Side-chain recognition between an antibody Fv and a WYL domain-containing protein

The target, a WYL domain-containing protein from a Chloroflexota bacterium, has this sequence: MPTIRSKADYEYCLLEILRDARGRVSRVQVYRDFERRYYSSVGGEERTGSSHGGTGPPKWQRGLDDAARRLIINRKVYAPDEDSLEIV

The starting antibody Fv has these variable domains: VH: QVQLVQSGAEVKETGESLNISCKVSGNTFKYNAISWVRQMPGNGLEWMGRIDLEDSYTNYRPSFQGHVTISADKSTSTAYLQWRSLKASDTAMYYCARESVKETGGRLTLTPVDIWGQGTMVTVSS VL: EIVMTQSPLTLPVTPGAPASISCRSSQSVQTRSGKYLLDWYLQKPGQSPQLLIYLVSNRFSGVPDRFSGSGSGTDFTLKISRVEAEDVGVYYCMQNLRTDDFGQGTRLEIK

This is the structural model for those sequences.
Amino acid sequence: MPTIRSKADYEYCLLEILRDARGRVSRVQVYRDFERRYYSSVGGEERTGSSHGGTGPPKWQRGLDDAARRLIINRKVYAPDEDSLEIV
Amino acid sequence: QVQLVQSGAEVKETGESLNISCKVSGNTFKYNAISWVRQMPGNGLEWMGRIDLEDSYTNYRPSFQGHVTISADKSTSTAYLQWRSLKASDTAMYYCARESVKETGGRLTLTPVDIWGQGTMVTVSS
Amino acid sequence: EIVMTQSPLTLPVTPGAPASISCRSSQSVQTRSGKYLLDWYLQKPGQSPQLLIYLVSNRFSGVPDRFSGSGSGTDFTLKISRVEAEDVGVYYCMQNLRTDDFGQGTRLEIK
């Protein structure tokens, strides 16, 4: 598995998680599923915090959130409520 | 109050290039996507494509792919619609319209397409 | 790409009378969670389009309650209970499940 760090990498991972889920998936479950499937492929930089000083949520969580945003805007993913996602 | 302000009307000849703009102004959510919509004279609305102003990720209706270029300048919150070589059939009113993604603590909510620009009339004579 | 078909294309209405506009999609516009991604817009003469109804039946802020939307499957309806002169214009349905596709428009006229 190549290192996960690009926009396309996160989009691929998110789509696979949602496609396999067969229904809506909570944001917490997305993070858990990503970690379970892909964390060993996440680059060292992406494991550090997203805030100044390396605090806050890991950068890979931001990567997934940004991927969700792009996929929602581009009609590949739907957010039926504030807490969940599903494949279109 | 949020506004989409479009560049002024254009009168052009076939073969000329053109760049028209759509600026998002006012207090808005952090993330905005701008769609371009064509309305040919006497006709209905036709979605052309969309751009995410945050990272310039674009998506085109296939019939417009390669015929126009959609781009953005994040620093000015401006989207652009560009032609390299205009055709008479490009004569139309062009609207921009926005939708926003609200983000709070990792939660994402897409607004409907709720705000439209005033339109830019483009006239292309042969 | 989903073809959105509106009827009628022109709708003359006596002031104060009800009006009904139909929109039919060539494919489902339903999400996996059961929501229909179907919106309605009004373009008044000389103006930009404005949002009226989103997700089939939700009135957008400031839209009078004489406007209502309904539908399921591939068949959707916009109703105006009592048409007023300010309601003149072209009404478009639009789906945004997979792409963004407008209907061809229904021109509402006062007769």
């Amino acid at each position: 598995m190549p290192t996960i760090r690009s926009k396309a990498d996160y989009e691929y991972c998110l789509l696979e998680i949602l496609r396999d889920a067969r229904g809506r998936v909570s944001r917490v479950q997305v993070y858990r599923d990503f970690e379970r499937r892909y964390y060993s492929s996440v680059g060292g930089e992406e494991r550090t915090g997203s805030s100044h000083g390396g605090t806050g949520p890991p950068k890979w969580q931001r990567g997934l959130d940004d991927a969700a945003r792009r996929l929602i805007i581009n009609r590949k993913v739907y957010a039926p409520d504030e807490d969940s996602l599903e494949i279109v | 109050q949020v506004q989409l302000v479009q560049s002024g009307a254009e009168v052009k000849e076939t073969g000329e290039s053109l760049n028209i703009s759509c600026k998002v102004s006012g207090n808005t959510f952090k993330y905005n996507a701008i769609s371009w919509v064509r309305q040919m004279p006497g006709n209905g609305l036709e979605w052309m494509g969309r751009i995410d102003l945050e990272d310039s990720y674009t998506n085109y209706r296939p019939s417009f792919q390669g015929h126009v270029t959609i781009s953005a300048d994040k620093s000015t919150s401006t989207a652009y619609l560009q032609w390299r070589s205009l055709k008479a059939s490009d004569t139309a009113m062009y609207y921009c319209a926005r939708e926003s993604v609200k983000e709070t603590g990792g939660r994402l909510t897409l607004t409907p397409v709720d705000i439209w620009g005033q339109g830019t009339m483009v006239t292309v004579s042969s | 790409e989903i073809v959105m078909t509106q009827s009628p294309l022109t709708l003359p209405v006596t002031p104060g009378a009800p009006a009904s506009i139909s929109c039919r999609s060539s494919q489902s516009v339903q999400t996996r969670s059961g929501k229909y991604l179907l919106d309605w817009y009004l373009q008044k003469p000389g103006q930009s389009p404005q949002l009226l109804i989103y997700l089939v039946s939700n009135r957008f802020s400031g839209v009078p309650d004489r406007f209502s939307g309904s539908g399921s499957g591939t068949d959707f309806t916009l109703k105006i209970s009592r048409v007023e002169a300010e309601d003149v214009g072209v009404y478009y349905c639009m789906q945004n499940l997979r792409t963004d596709d407008f209907g061809q428009g229904t021109r509402l006229e006062i007769k």

The site combines a helical stretch of the target, bearing R69, I72 and I73, with the loops that run from R75 to V88. The heavy chain covers the helix, the light chain lies along Y78 and the tail, and both reach R75. Numbering is sequential along each chain. All structures and outcomes described here are computed, and none is measured.

The first design pairs heavy-chain Y31F and E99G. The tyrosine rests against target R69, and the glutamate forms a salt bridge with target R75. When both are applied, binding should persist about unchanged, so the starting Fv remains the current lead. Phenylalanine still meets R69, suggesting that the hydroxyl is dispensable. Glycine gives up the salt bridge with no evident net cost.

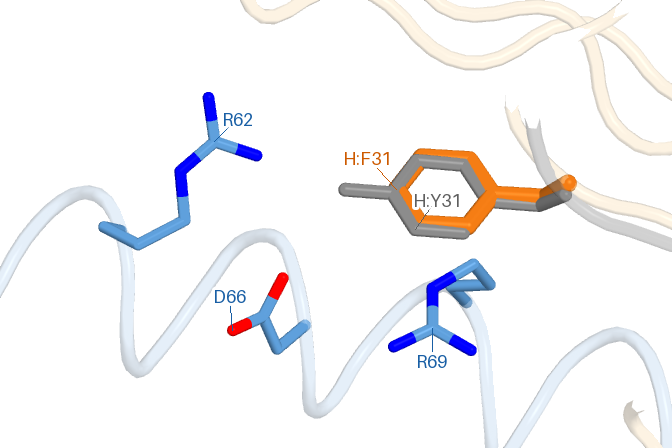
Heavy-chain Y31F near target R62, D66 and R69, with the old side chain gray, the new one orange and target residues blue. Throughout, dashed lines are the polar contacts of just the one model drawn; the description keeps to bonds found in a majority of the models.

Heavy-chain S100A replaces a serine that has no steady contact with the target. Engineered into the current lead, it is predicted to tighten binding and is carried forward. Alanine makes no steady contact either, so any benefit is presumably indirect, perhaps through the shape of CDR-H3.

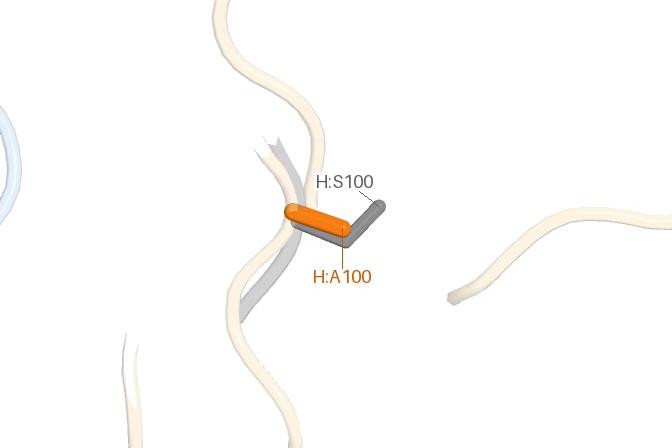
Heavy-chain S100A, with no target residue close enough to be drawn.

Heavy-chain E103L comes with light-chain L97Y. The glutamate pairs with target R62 but lies near the like-charged D65, while the leucine touches target V88. This variant brings no predicted gain or loss and is set aside. L103 packs against D65 and Y97 against V88. Removing an attraction and a repulsion together may leave little net change.

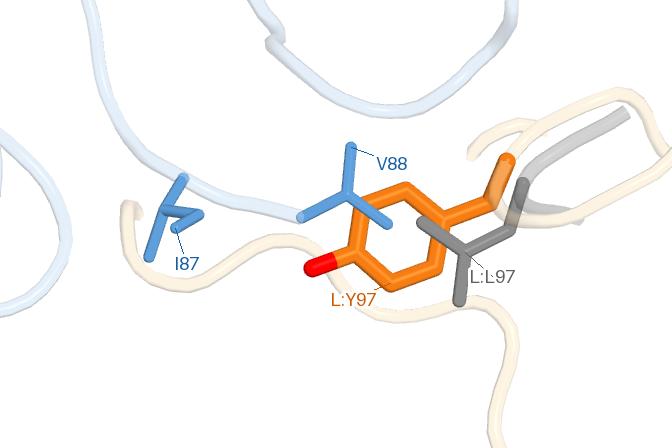
Light-chain L97Y beside target I87 and V88.

Heavy-chain R50Q and D52G alter residues that both rest on target I73. The arginine also hydrogen-bonds to its backbone, and the aspartate pairs with target R69. With these substitutions, binding should weaken, and neither is kept. Glutamine retains the backbone bond and adds one to target R75, but glycine only grazes target N74. Heavy-chain D55 also loses its salt bridge to R69, so poorer charge pairing and less cover for I73 are plausible causes.

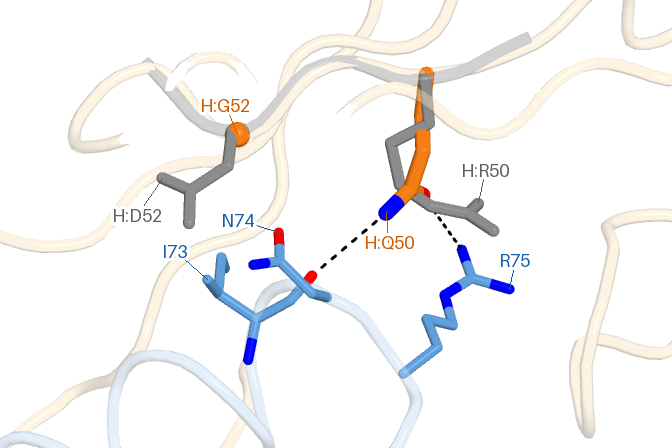
Heavy-chain R50Q and D52G near target I73, N74 and R75, with the old binder laid onto the new pose.

Heavy-chain Y57E accompanies light-chain R32L. The tyrosine lies against target R70 and N74; the arginine touches target I87 and hydrogen-bonds to E86 and the I87 backbone. The pair is predicted to tighten binding and joins the current lead. L32 keeps its backbone bond to E86 and packs against E86 and I87, whereas E57 sits near the like-charged target E11. A nonpolar side chain may suit I87 better, although neither substitution is tested alone.

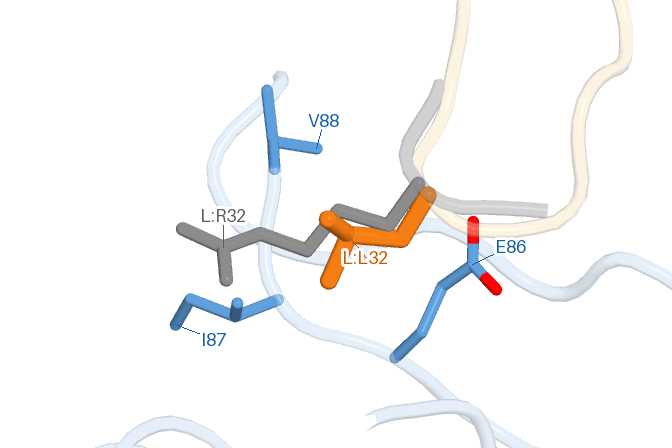
Light-chain R32L beside target E86, I87 and V88.

Heavy-chain E99Q removes the charge that pairs with target R75. The variant is predicted to bind worse and is dropped. Glutamine still hydrogen-bonds to R75, but heavy-chain R50 loses its hold on target I73, and heavy-chain D52 its salt bridge to target R69. Since glycine was tolerated here alongside Y31F, this wider disturbance may matter more than the missing charge itself.

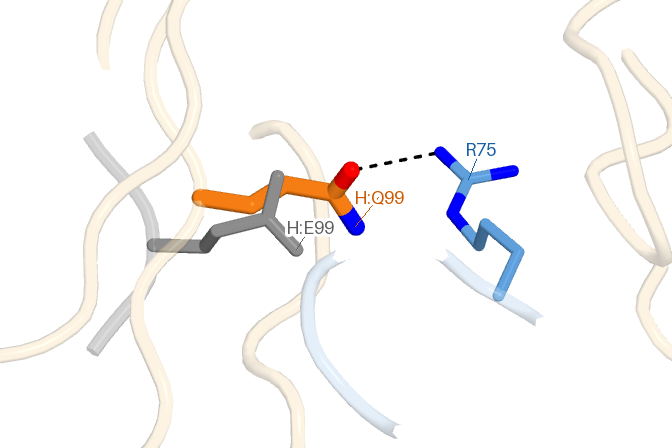
Heavy-chain E99Q beside target R75.

Light-chain T31V replaces a threonine that touches target Y78 and hydrogen-bonds to E86. When it is applied, binding should stay about the same, and the current lead stands. Valine, similar in shape, packs against both residues, which may offset the lost hydrogen bond.

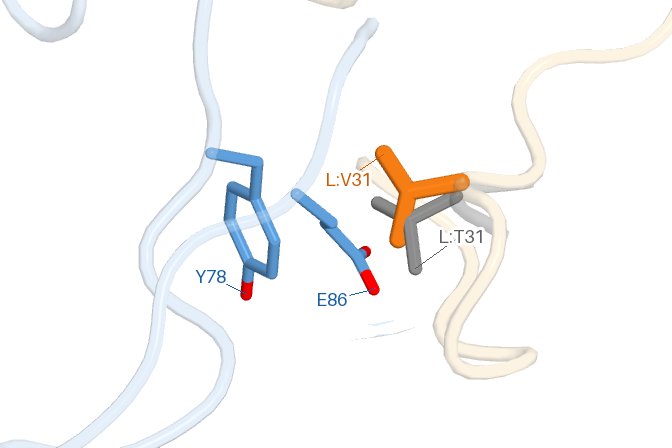
Light-chain T31V beside target Y78 and E86.

Heavy-chain R107G removes a side chain that lies against target E82 and D83 and forms a salt bridge with the latter. The substitution roughly preserves predicted binding and is not adopted. Glycine merely brushes target R27 and E82. The salt bridge apparently contributes little, as is common when water competes for both charges.

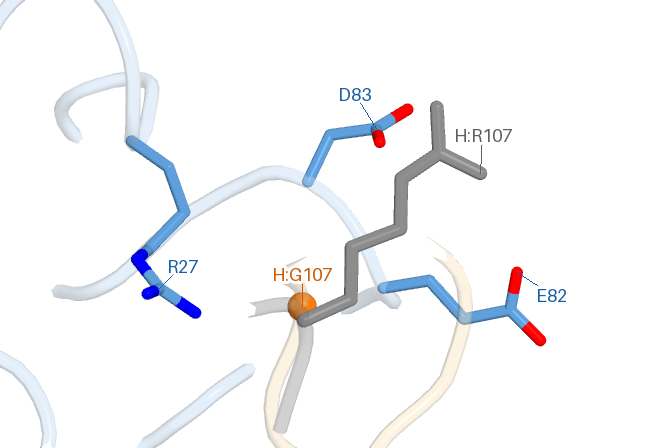
Heavy-chain R107G near target R27, E82 and D83.

Heavy-chain L110A and light-chain L32S shrink leucines that contact target I72 and target E86 and I87, respectively. This variant is predicted to bind far worse and is discarded. Alanine scarcely reaches I72, and serine gains a hydrogen bond to E86 but leaves I87. Lost nonpolar packing is the likely cause, though its division between the sites is unknown.

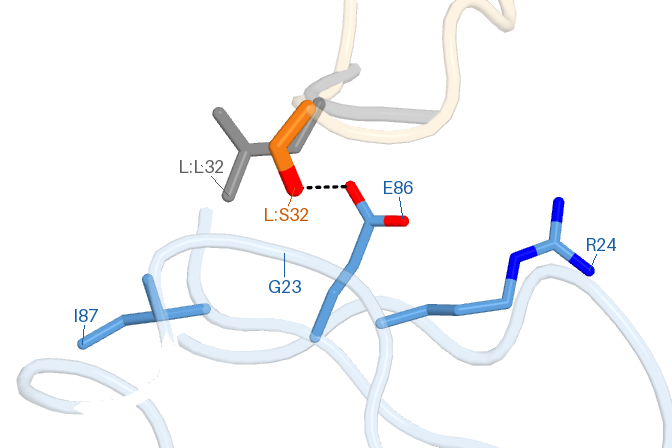
Light-chain L32S near target G23, R24, E86 and I87.

Heavy-chain R50M is combined with light-chain T31S. The arginine packs against target I73 and R75 and bonds to the I73 backbone; the threonine contacts target Y78 and E86. With both applied, binding should weaken greatly, so the current lead is retained. Serine reproduces the threonine's contacts, while methionine keeps only the packing on I73. Its inability to donate a side-chain hydrogen bond makes it the likelier cause, though the effect is not isolated.

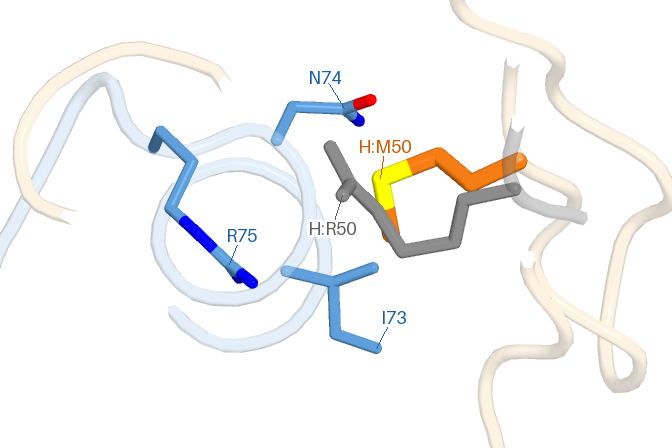
Heavy-chain R50M beside target I73, N74 and R75.

Heavy-chain A33I enlarges a residue that sits against target I73. Introduced into the current lead, it loosens predicted binding sharply and is rejected. Isoleucine still touches I73, but heavy-chain V101 no longer does, and heavy-chain E54 and D55 lose contact with target R69 and K7, respectively. The branched side chain probably crowds a snug space.

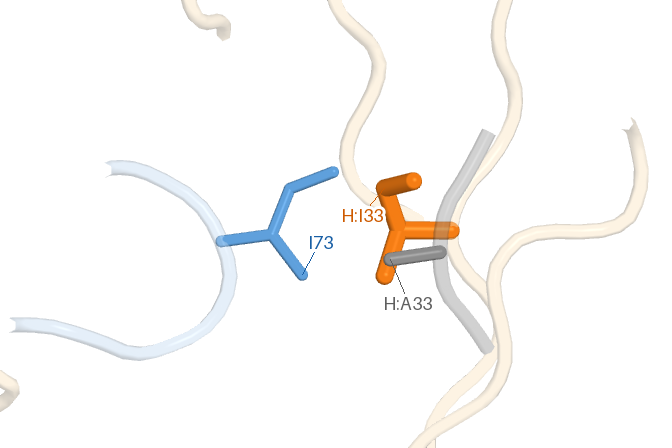
Heavy-chain A33I beside target I73.

Heavy-chain A33F comes with light-chain D100E, altering the alanine against target I73 and an aspartate paired with target R75. The variant fares far worse in the prediction and is dropped. The complex has no reliably modelled arrangement, so new contacts cannot be assigned. Crowding by the ring would agree with the isoleucine result, but the longer acid may also contribute.

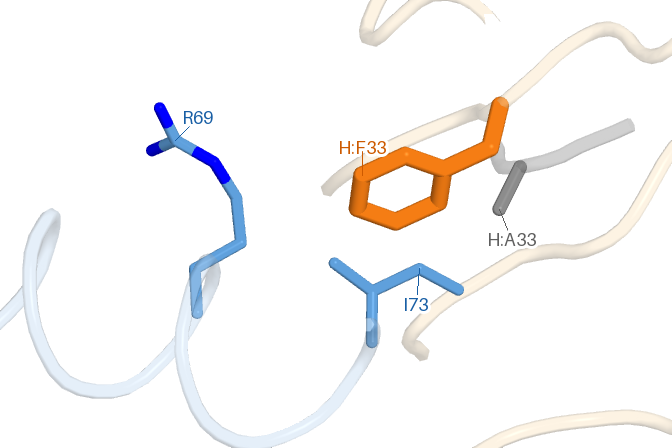
Heavy-chain A33F with target R69 and I73.

Heavy-chain G106H and L110Y change a glycine whose backbone bonds to target R27 and the leucine on target I72. When they are applied, binding should weaken, and the current lead stays. Histidine keeps the backbone bond and adds packing and a hydrogen bond with the target's own Y31. The new tyrosine touches I72, but heavy-chain L108 loses that contact, suggesting that the added bulk disturbs the loop's fit.

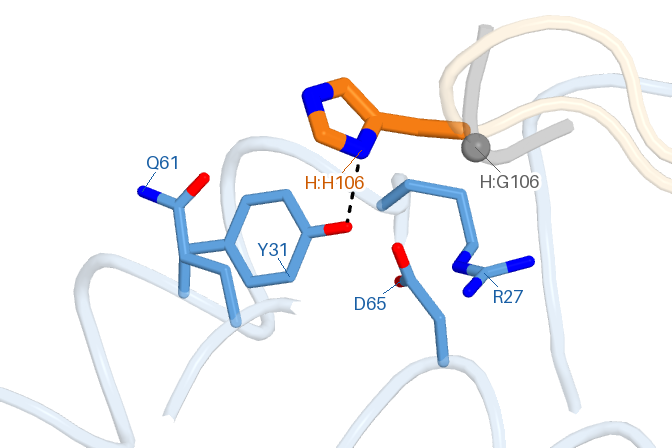
Heavy-chain G106H near target R27, Y31, Q61 and D65.

Light-chain S33D and D100G replace a serine that touches target P80 and hydrogen-bonds to E86, and the aspartate paired with target R75. Together they are predicted to loosen binding greatly and are not retained. D33 keeps only the P80 contact, G100 has no steady partner, and the pose shifts, breaking heavy-chain contacts with target I73 and R69. An acid is probably a poor replacement for a hydroxyl beside E86, and the lost salt bridge may compound the damage.

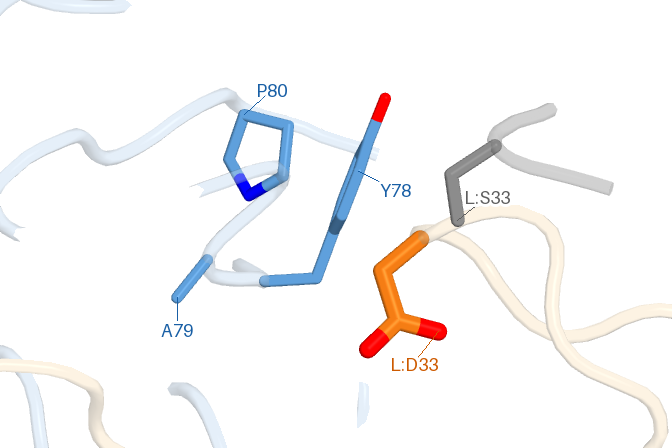
Light-chain S33D near target Y78, A79 and P80, with the old binder laid onto the new pose.

Heavy-chain F29D accompanies heavy-chain E103D. The phenylalanine has no steady target contact, and the glutamate now only sits near the like-charged target D65. This variant is predicted to bind better and becomes the current lead. Neither aspartate makes a steady contact. The shorter residue at 103 may ease repulsion, but leucine there brought no gain in an earlier pair, and an indirect effect of F29D is also possible.

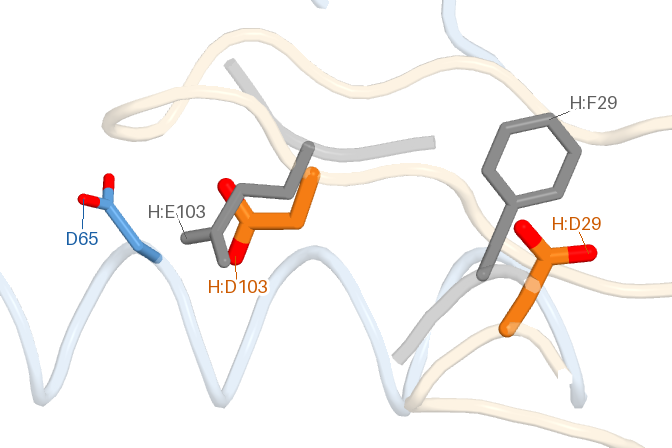
Heavy-chain E103D and F29D, with target D65.

Heavy-chain A33D and L110Q change the residues resting on target I73 and I72. With both applied, binding should weaken greatly, and neither is carried forward. The replacements still touch those isoleucines, while hydrogen bonds from heavy-chain N59 to target N74 and heavy-chain G105 to target R27 disappear. Polar groups pressed against a nonpolar surface probably lose hydration without compensation.

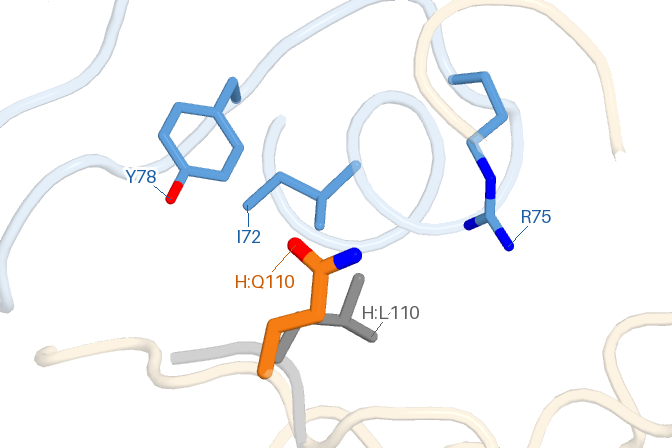
Heavy-chain L110Q near target I72, R75 and Y78.

Heavy-chain Y31I removes the ring lying against target R69. Placed in the current lead, it loosens predicted binding and is set aside. Isoleucine still touches R69 and heavy-chain D55 gains salt bridges, but heavy-chain E57 loses its hydrogen bond to target N74. Given the earlier tolerance of phenylalanine, a flat aromatic face may suit the arginine better than a branched chain.

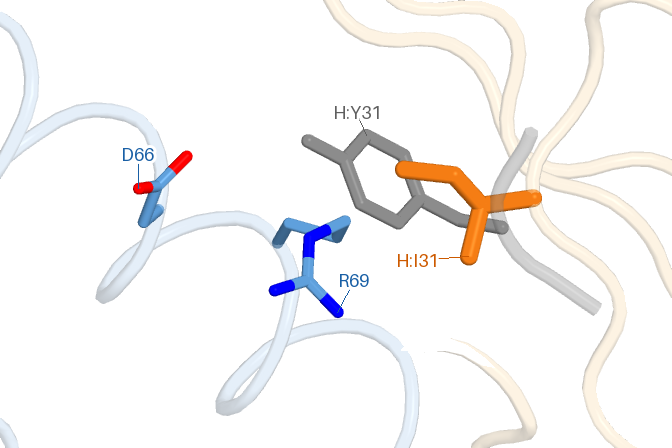
Heavy-chain Y31I near target D66 and R69.

Heavy-chain G106R replaces a glycine that now only skims target R27 and D65. The variant is predicted to bind worse and is dropped. Its backbone bonds to R27, but heavy-chain R107 loses its salt bridge to target D83, and heavy-chain T109 leaves target E82. As with histidine, a large side chain may distort a loop better served by glycine.

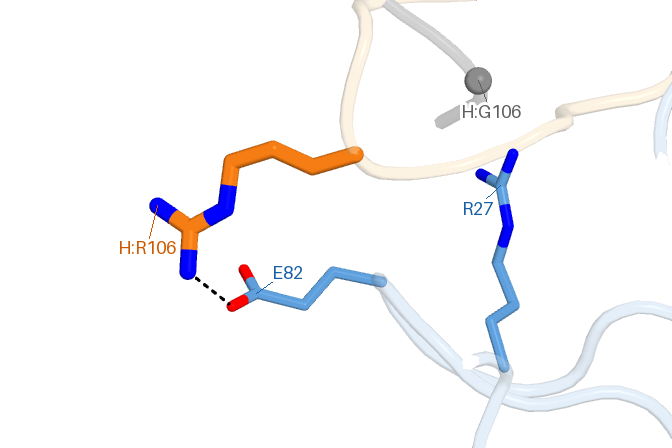
Heavy-chain G106R near target R27 and E82, with the old binder laid onto the new pose.

The best design overall carries heavy-chain F29D, Y57E, S100A and E103D with light-chain R32L. It is predicted to bind far better than the starting Fv, and its interface is modelled with confidence. Its sequences are: VH: QVQLVQSGAEVKETGESLNISCKVSGNTDKYNAISWVRQMPGNGLEWMGRIDLEDSETNYRPSFQGHVTISADKSTSTAYLQWRSLKASDTAMYYCAREAVKDTGGRLTLTPVDIWGQGTMVTVSS VL: EIVMTQSPLTLPVTPGAPASISCRSSQSVQTLSGKYLLDWYLQKPGQSPQLLIYLVSNRFSGVPDRFSGSGSGTDFTLKISRVEAEDVGVYYCMQNLRTDDFGQGTRLEIK

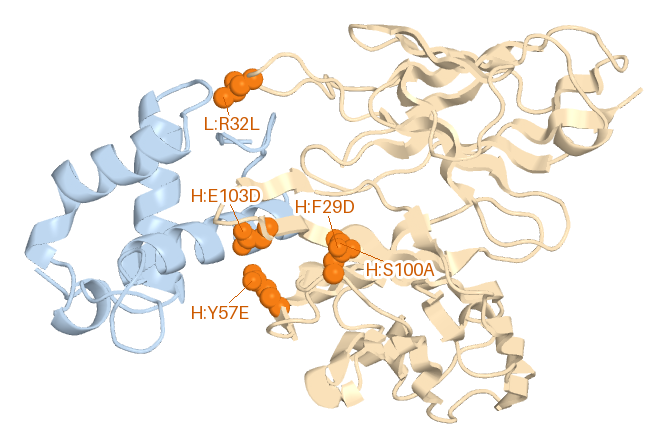
The whole final complex, with the target pale blue, the binder pale orange and side chains that differ from the start as orange spheres.

The predictions favor closely fitted nonpolar cover for target I72 and I73: a small alanine at heavy-chain 33 and leucine at heavy-chain 110, supported by V101 and L108. Around this patch they favor heavy-chain R50 bonded to the I73 backbone, and an aromatic residue at heavy-chain 31 and an acid at heavy-chain 52 facing target R69. Target R75 pairs with light-chain D100 and heavy-chain E99, although the latter is not always needed. Along the tail, the preferred design offers light-chain L32 to target I87 and the hydroxyl of light-chain S33 to target E86. Several of these preferences rest on paired substitutions and remain tentative.

Heavy-chain 107 and light-chain 31 and 97 appear more forgiving, while alanine at heavy-chain 100 and the aspartate pair at heavy-chain 29 and 103 are favored without steady target contact. The predictions argue against bulk at heavy-chain 33 or 106, polar groups against the target's isoleucines, an acid beside target E86, and trading nonpolar packing for an extra hydrogen bond.